The target is YjhB, a NUDIX-family ADP-ribose pyrophosphatase from Brevibacillus: MDLVFRTHEGVFNYRVAAVWIRSGRVLLHRLHSEQTWSLPGGRVAMGEDSRQSLSRELLEELGIKVKVGDLLWSVENFFTYAEQPYHEFGLYYLIDSEDTQIPDTDAAFYGAEGPRLIFQWTPLSQLPQTSLYPAFLRTALTDLPAHPRHLVVREP

The starting design is a 67-residue minibinder: QPQRWSREQLLAIIESLLKALEEQGGDGEPFDSDAIRKIAKGATRDELHIIRRALIQMLLAQMQAAQ

Predicted structure:
């Protein structure tokens, strides 16, 4: 059961996200029906720790069993999605995996669940021009913290 | 426009999933991984996609049962 609460004041959810960087590119995903990118991941499930949830989400979305590495950020993120205010708690983990089965291409590619999700290795240099959310990632992904950092992010 | 996974990529991921299932399944495993390898060798790309999804769901169920 996903950790999400719906109230008259908005939606709270608890999310995990993967920071997977290879050869100066970061793995992003989006719904095929949307134009905005985010890091791969999903909601934390009741009874799972955050590393378990991230591993499960990547297995579901890509069919790949990964090693979840160091925590990079914990983020309180306030944004609007589908006309609802969101209050999100997110944990961002480095992916430490020697995966050779994911397409290594500049082109976008489909995930393991059919056409629902689109993935792309996006050059870090292109992030300032990329519709990537939360927006702090557009700069932060080029300068990963040596120790976990807590952030508060408010999206317009 | 998004690219589909190549046959070689699908075969590699299927083998990785089968190995993961063998490691986690233990005694009394309900499926024959060698039979699946044989089917995959002759399968089309669309059939390999179906096999991959089925193996993902099996591994998820094993992981959930171990919690």
């Amino acid at each position: 059961m996903d950790l999400v609460f719906r109230t008259h004041e908005g939606v709270f959810n608890y999310r995990v996200a993967a920071v997977w960087i290879r050869s100066g590119r970061v793995l992003l995903h989006r719904l095929h029906s949307e134009q905005t990118w985010s890091l791969p991941g999903g909601r934390v499930a009741m009874g799972e720790d955050s590393r378990q949830s991230l591993s499960r989400e990547l297995l579901e979305e890509l069919g790949i069993k990964v090693k979840v590495g160091d925590l990079l950020w914990s983020v309180e993120n306030f944004f609007t999605y589908a006309e609802q205010p969101y209050h999100e708690f997110g944990l961002y983990y480095l992916i430490d995996s020697e995966d050779t089965q994911i397409p290594d291409t500049d082109a976008a590619f489909y995930g393991a669940e059919g056409p629902r999700l689109i993935f792309q290795w996006t050059p870090l240099s292109q992030l300032p021009q990329t519709s990537l959310y939360p927006a702090f990632l557009r700069t932060a992904l080029t300068d990963l913290p040596a120790h976990p950092r807590h952030l508060v992010v408010r999206e317009p | 426009q998004p690219q589909r996974w190549s046959r070689e990529q699908l075969l590699a991921i299927i083998e990785s999933l089968l190995k993961a299932l063998e490691e986690q399944g233990g005694d009394g495993e309900p499926f024959d991984s060698d039979a699946i390898r044989k089917i995959a060798k002759g399968a089309t790309r669309d059939e390999l996609h179906i096999i991959r999804r089925a193996l993902i769901q099996m591994l998820l169920a094993q992981m959930q049962a171990a919690q």

The binder's N-terminal loop lies along target residues 107 to 110, its first helix sits beside target Gln101 and Pro103, and its third helix rests against target Leu59, Glu60, Gly63 and Ala112. All structures and binding effects here come from computation, not measurement. Each step alters the best design so far, called the parent. Residues belong to the binder unless marked as the target's.

We begin with Gln3 to Ile, Ile13 to Tyr, Leu17 to Ala and Arg53 to Glu. Gln3 pairs its backbone with target Ala108 and Tyr110, Ile13 contacts target Gly63, Ile64 and Gln101, and the others only graze the site. If these changes are made, the binder is predicted to bind far worse. No reliable pose emerges, so contacts cannot explain why.

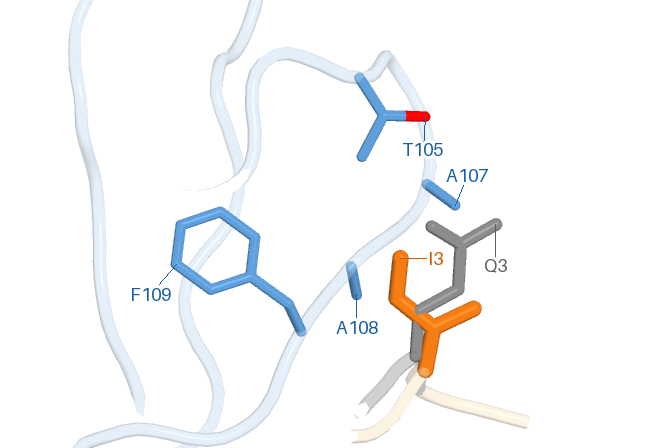
Gln3 to Ile near target Ala107, Ala108 and Phe109, with the old side chain gray, the new one orange and the target's residues blue. Here and below, any dashes link polar atoms that lie close in one sampled model; only those that persist from model to model count as bonds in the text.

Next come Pro2 to Ile, Gln3 to Leu, Trp5 to Pro and Leu18 to Ile. Pro2 rests on target Phe109, Tyr110 and Ile118, and Gln3 on target Ala107. Trp5 lies against target Ile102 and Pro103 and hydrogen-bonds to the target's Tyr110 backbone, while Leu18 has no stable contact. Computed binding is weaker. Ile2 adds target Ala108 and Leu3 adds target Phe109, but Pro5 holds nothing, and Gln9 leaves target Pro103. Losing the indole ring probably outweighs the gains.

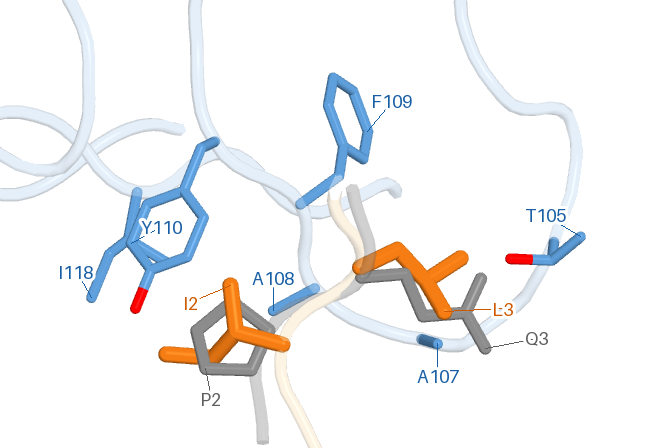
Gln3 to Leu and Pro2 to Ile beside target Ala107 to Tyr110 and Ile118.

Now take Ala12 to Pro, Glu47 to Gln and Arg52 to Trp. Ala12 brushes target Gln101, Glu47 has no steady partner, and Arg52 leans on target Ala112. The calculations indicate that this set strongly disfavors complex formation. The pose is uncertain, but proline, lacking a backbone NH, may disrupt the first helix.

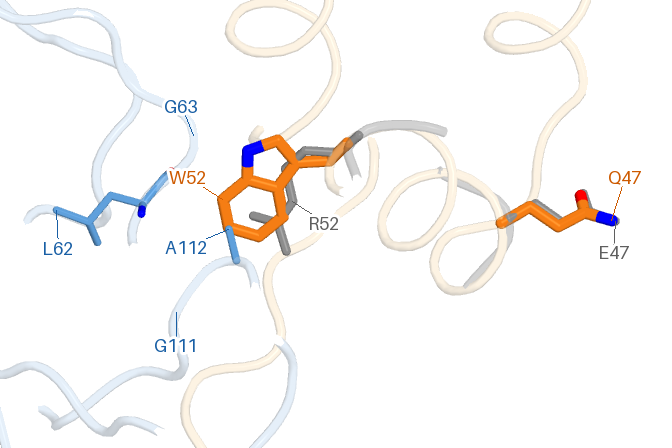
Arg52 to Trp and Glu47 to Gln, overlaid on the parent's pose, with target Leu62, Gly63 and Ala112.

Another step combines Trp5 to Arg, Ala12 to Glu and Arg52 to His, at positions facing target Pro103, Gln101 and Ala112 respectively. Predicted binding is greatly reduced, with no dependable pose. Arginine may be a poor substitute for a broad ring against nonpolar side chains, though its effect is not isolated.

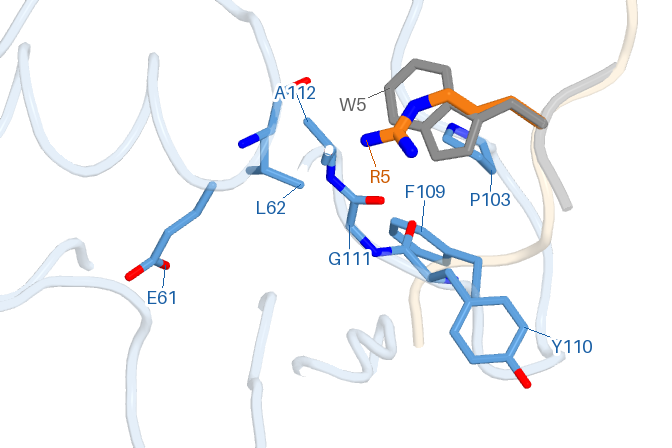
Trp5 to Arg, overlaid on the parent's pose, near target Pro103, Phe109 and Tyr110.

Consider Pro2 to Leu, Gln9 to Glu and Ala12 to Leu. Pro2 sits on the patch around target Phe109, Gln9 touches target Pro103, and Ala12 skims target Gln101. Modelled affinity worsens sharply. The binder cannot be placed with confidence, leaving the cause open.

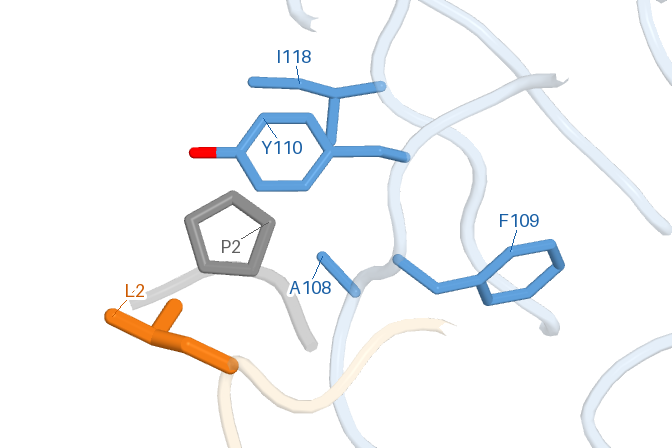
Pro2 to Leu, overlaid on the parent's pose, with target Phe109, Tyr110 and Ile118.

The first helix then receives Gln9 to Val, Ala12 to Leu and Leu17 to His. The old residues touch target Pro103, graze target Gln101, and graze target Leu59 and Gly63, in that order. The predicted outcome is a decline, again without a trustworthy pose. Leu12 is shared with the previous step but is never tested alone.

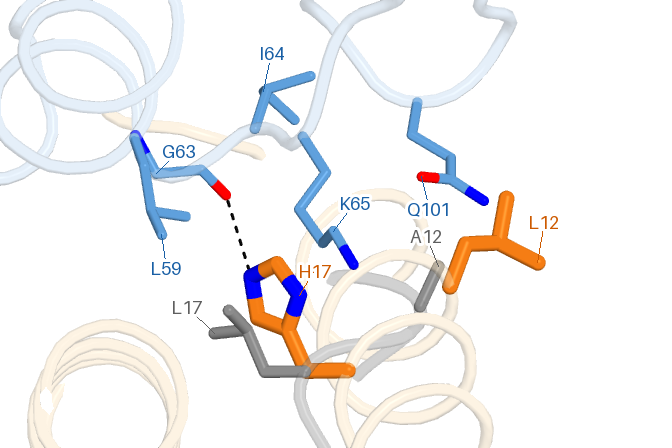
Leu17 to His and Ala12 to Leu near target Gly63, Ile64 and Gln101.

Next are Pro2 to Tyr, Gln3 to Arg, Trp5 to Glu and Arg52 to Ser. The loop residues cover target Ile102, Pro103 and the stretch from Ala107 to Tyr110, while Arg52 meets target Ala112. With these changes, the binder is expected to bind much worse. No convincing pose forms, perhaps because charges now face a largely nonpolar surface.

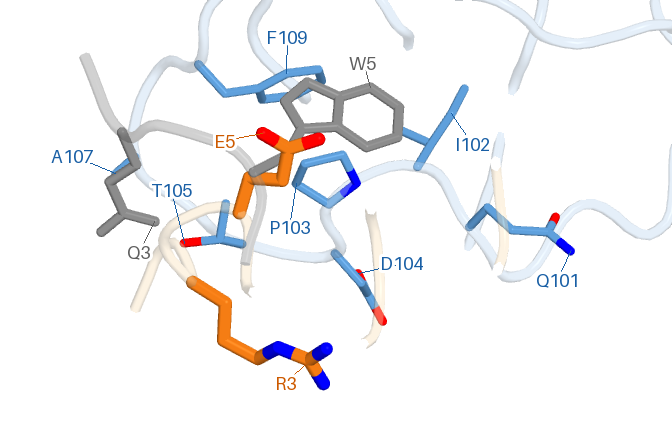
Trp5 to Glu and Gln3 to Arg, overlaid on the parent's pose, near target Ile102, Pro103 and Phe109.

Now come Pro2 to Phe, Ile13 to Leu, Arg53 to Gln and Met63 to Lys. Pro2 contacts the target's Phe109 patch and Ile13 the target's Gly63, Ile64 and Gln101. Arg53 just reaches target Ala112 and Glu113, and Met63 just reaches target Leu59. Computed binding is far weaker, and the pose is too uncertain to suggest why.

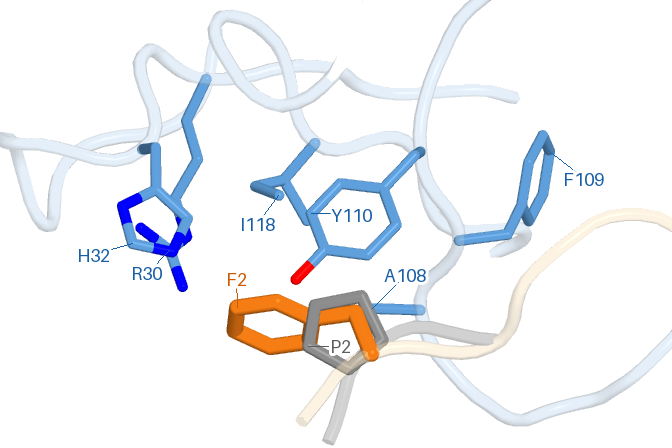
Pro2 to Phe beside target Phe109, Tyr110 and Ile118.

The following step makes Leu17 to Arg, His49 to Phe and Gln64 to Lys. Leu17 lightly touches target Leu59 and Gly63, His49 lightly touches target Ala112 and Gly114, and Gln64 has no stable contact. The calculations indicate that this set strongly favors complex formation, and it becomes the parent.

Arg17 forms a salt bridge with target Asp99, hydrogen-bonds to the target's Gly63 backbone and lies against target Ile64. Phe49 settles on target Ala112 and Gly114, whose small size leaves room for a flat ring, while Lys64 stays unengaged. Ile13 shifts to target Asp99, which Ser16 also hydrogen-bonds. Arg17 and Phe49 plausibly both contribute, since each turns a glancing contact into a close one.

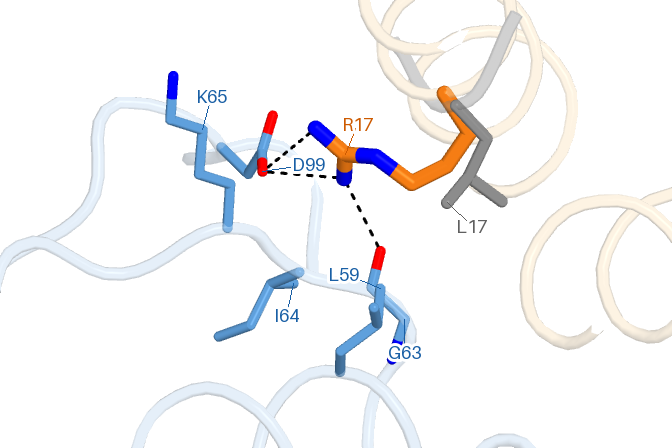
Leu17 to Arg with target Gly63, Ile64 and Asp99.

On this parent come Pro2 to Ile, Gln3 to Leu, Ala20 to Asp and Arg52 to Trp. Pro2 and Gln3 line target residues 107 to 110, Ala20 has no steady partner, and Arg52 touches target Ala112. Predicted binding improves, and all four changes carry forward.

Ile2 keeps proline's contacts, Leu3 adds target Phe109, and Asp20 forms a salt bridge with target Lys65. Trp52 spreads across target Leu62, Gly63 and Ala112. Gln9 and Arg53 gain hydrogen bonds to the target backbone at Gln101 and Ala112 respectively, although Ser16 loses its bond. Wider nonpolar coverage and the charge pair probably help. Ile2, Leu3 and Trp52 all appeared in earlier losing sets, so a set's result need not apply to each member.

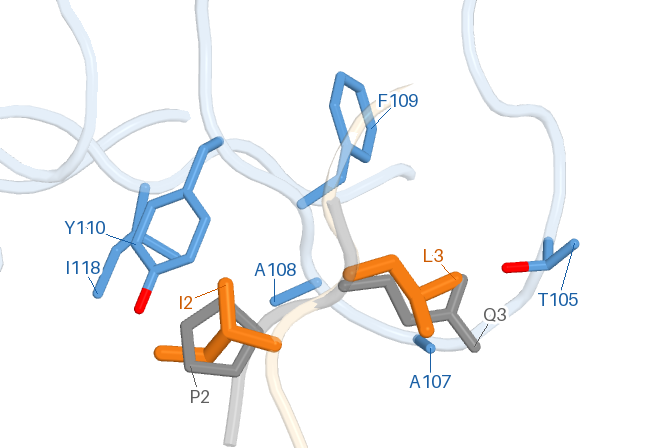
Gln3 to Leu and Pro2 to Ile along target Ala107 to Tyr110 and Ile118.

Next we try Gln1 to Tyr, Leu3 to Met and Trp52 to His. Gln1 grazes target Ala107 and Ala108, Leu3 contacts target Ala107 and Phe109, and Trp52 spans target Leu62, Gly63 and Ala112. Modelled affinity worsens greatly. Tyr1 finds no partner, and Met3 keeps the backbone pairing while turning toward target Pro103 and Thr105. His52 only brushes target Ala112, and Arg53 loses its hydrogen bond, suggesting that the smaller ring covers too little.

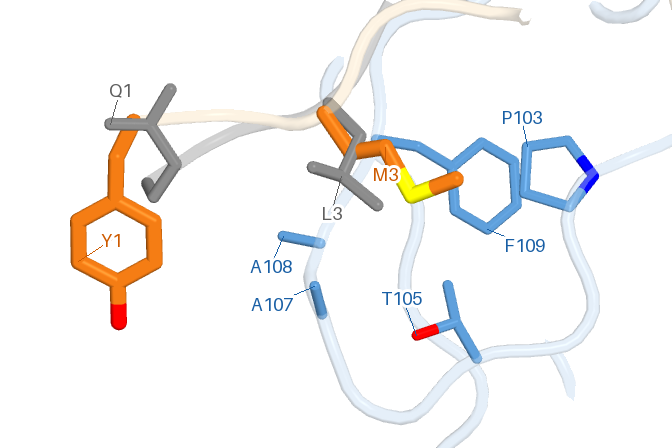
Leu3 to Met and Gln1 to Tyr near target Pro103, Thr105, Ala107 and Phe109.

Take Trp5 to Pro, Ile13 to Lys, Arg53 to Gln and Met63 to Glu. Trp5 occupies its site by target Pro103, Ile13 touches target Asp99, Arg53 bonds to the target's Ala112 backbone, and Met63 rests on target Ser55 and Arg56. The predicted outcome is a decline. Lys13 bonds to the target's Gln101 backbone and Gln53 preserves arginine's bond, but Glu63 makes only faint contact. Pro5 again disengages and Gln9 lets go too, so tryptophan may also steady the start of the first helix.

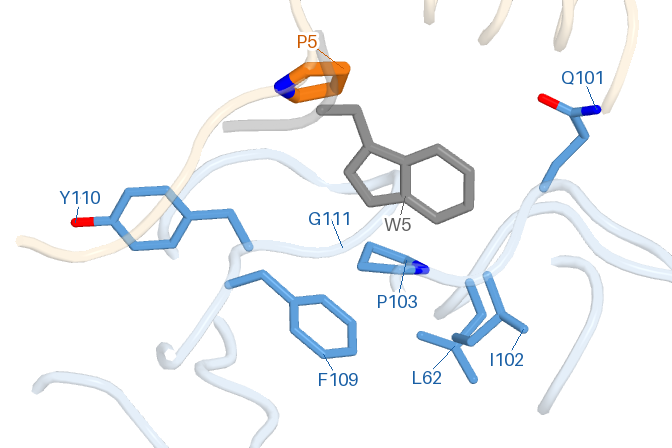
Trp5 to Pro near target Ile102, Pro103 and Tyr110.

Then come Arg4 to Thr, Phe49 to Lys and Ile56 to Glu. These residues lie on target Tyr110, target Ala112, and target Leu59 and Gly63, respectively. If the changes are made, the binder is predicted to bind far worse. Thr4 and Lys49 lose contact, and Glu56 retains only target Leu59. Charged side chains likely suit the third helix's nonpolar contacts poorly, and target Glu60 could repel Glu56.

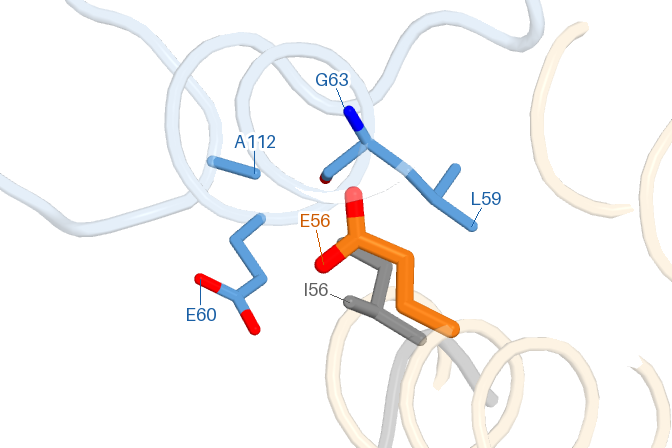
Ile56 to Glu with target Leu59, Glu60 and Gly63.

Another step joins Trp5 to Pro, Asp20 to Ser and Phe49 to Gln. Trp5 covers target Ile102 and Pro103, Asp20 pairs with target Lys65, and Phe49 covers target Ala112. Computed binding is much weaker. Pro5 detaches, Gln9 again loses its contacts, and Ser20 and Gln49 merely graze their partners. Giving up both rings and a charge pair probably adds up.

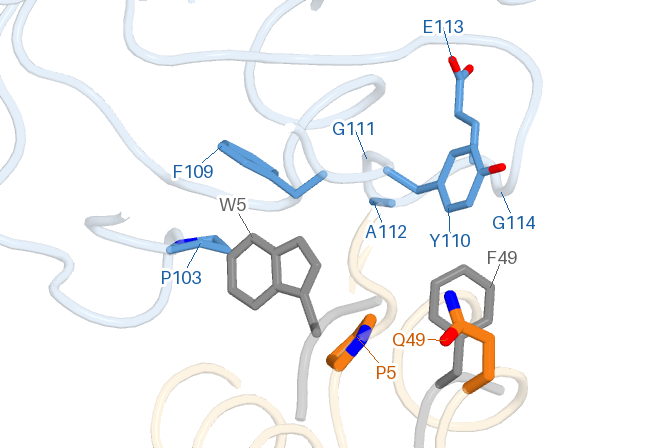
Trp5 to Pro and Phe49 to Gln near target Pro103, Tyr110 and Ala112.

Now consider Trp5 to Val, Gln9 to Arg, Arg17 to Phe and Ile56 to Glu. Trp5 and Gln9 meet target Pro103, Arg17 pairs with target Asp99, and Ile56 sits on target Leu59 and Gly63. The calculations indicate that complex formation is strongly disfavored. There is no reliable pose to inspect, though phenylalanine cannot supply arginine's salt bridge or side-chain hydrogen bond.

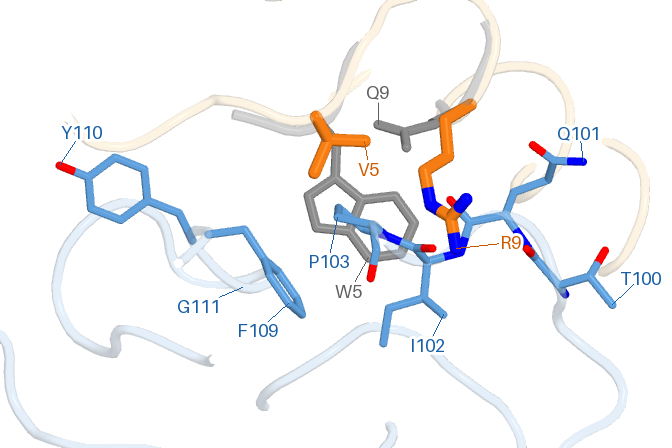
Gln9 to Arg and Trp5 to Val, overlaid on the parent's pose, near target Gln101, Ile102 and Pro103.

Next are Asp20 to Ser, Lys41 to Glu, Phe49 to Gln and Ile50 to Glu. Asp20 engages target Lys65 and Phe49 target Ala112, while the others have no stable target contact. Predicted binding is sharply reduced. Gln49 bonds to the target's Ala112 backbone and touches target Glu113, but Ser20 and both glutamates are unengaged, and Arg17 loses its backbone bond. Trp5 is retained this time, which points toward the changes at 20 and 49, although the glutamates could disturb the binder's own fold.

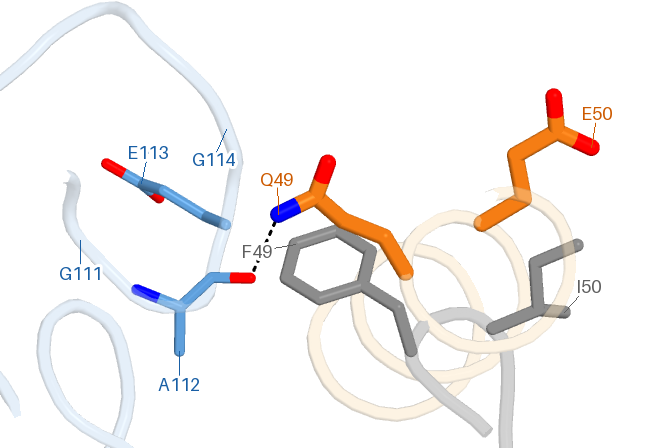
Phe49 to Gln and Ile50 to Glu beside target Ala112, Glu113 and Gly114.

We also try Arg4 to Met, Trp52 to Phe and Arg53 to Ile. Arg4 lies on target Tyr110, Trp52 spans target Leu62, Gly63 and Ala112, and Arg53 bonds to the target's Ala112 backbone. Modelled affinity worsens greatly. Met4 keeps its contact, but Phe52 holds only target Gly63 and Ile53 loses the hydrogen bond. Reduced ring coverage and the missing polar group are both plausible causes.

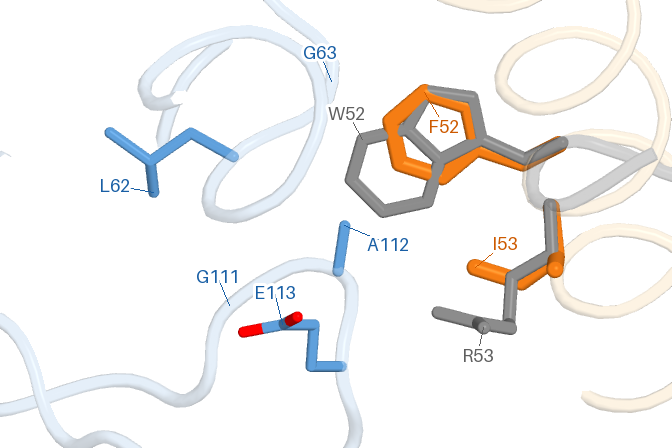
Trp52 to Phe and Arg53 to Ile with target Leu62, Gly63 and Ala112.

The best design overall comes from the tenth step and carries Ile2, Leu3, Arg17, Asp20, Phe49, Trp52 and Lys64. Its interface is confidently modelled, and it is predicted to bind far better than the start: QILRWSREQLLAIIESRLKDLEEQGGDGEPFDSDAIRKIAKGATRDELFIIWRALIQMLLAQMKAAQ

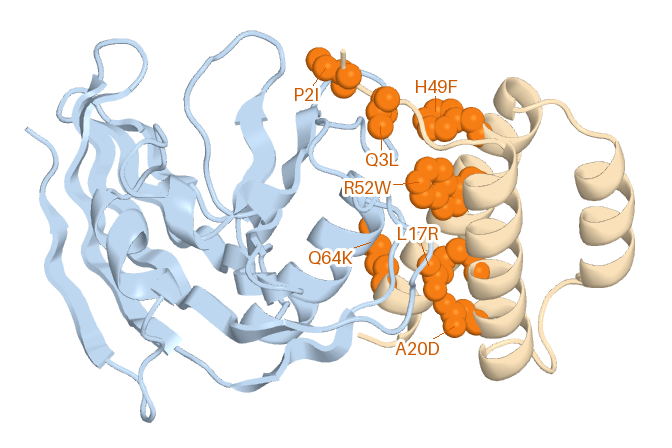
The whole final complex, with the target pale blue, the binder pale orange and side chains that differ from the start as orange spheres.

Since every step bundles changes, preferences at single positions remain inferences. The predictions favor an N-terminal loop that pairs its backbone with target Ala108 and Tyr110, with aliphatic side chains at 2 and 3, a long one at 4, and Trp5 against target Ile102 and Pro103. On the first helix they favor Gln9 by target Gln101, and complementary charges: Arg17 for target Asp99 and Asp20 for target Lys65.

On the third helix they favor Phe49 and Trp52 over the surface around target Ala112, Leu62 and Gly63, a hydrogen-bond donor at 53, and nonpolar Ile56, Leu60 and Met63 along the target helix bearing Leu59. They argue against replacing Trp5, shrinking Trp52, putting polar or charged residues at 49 or 56, giving up either salt bridge, or placing proline within the first helix.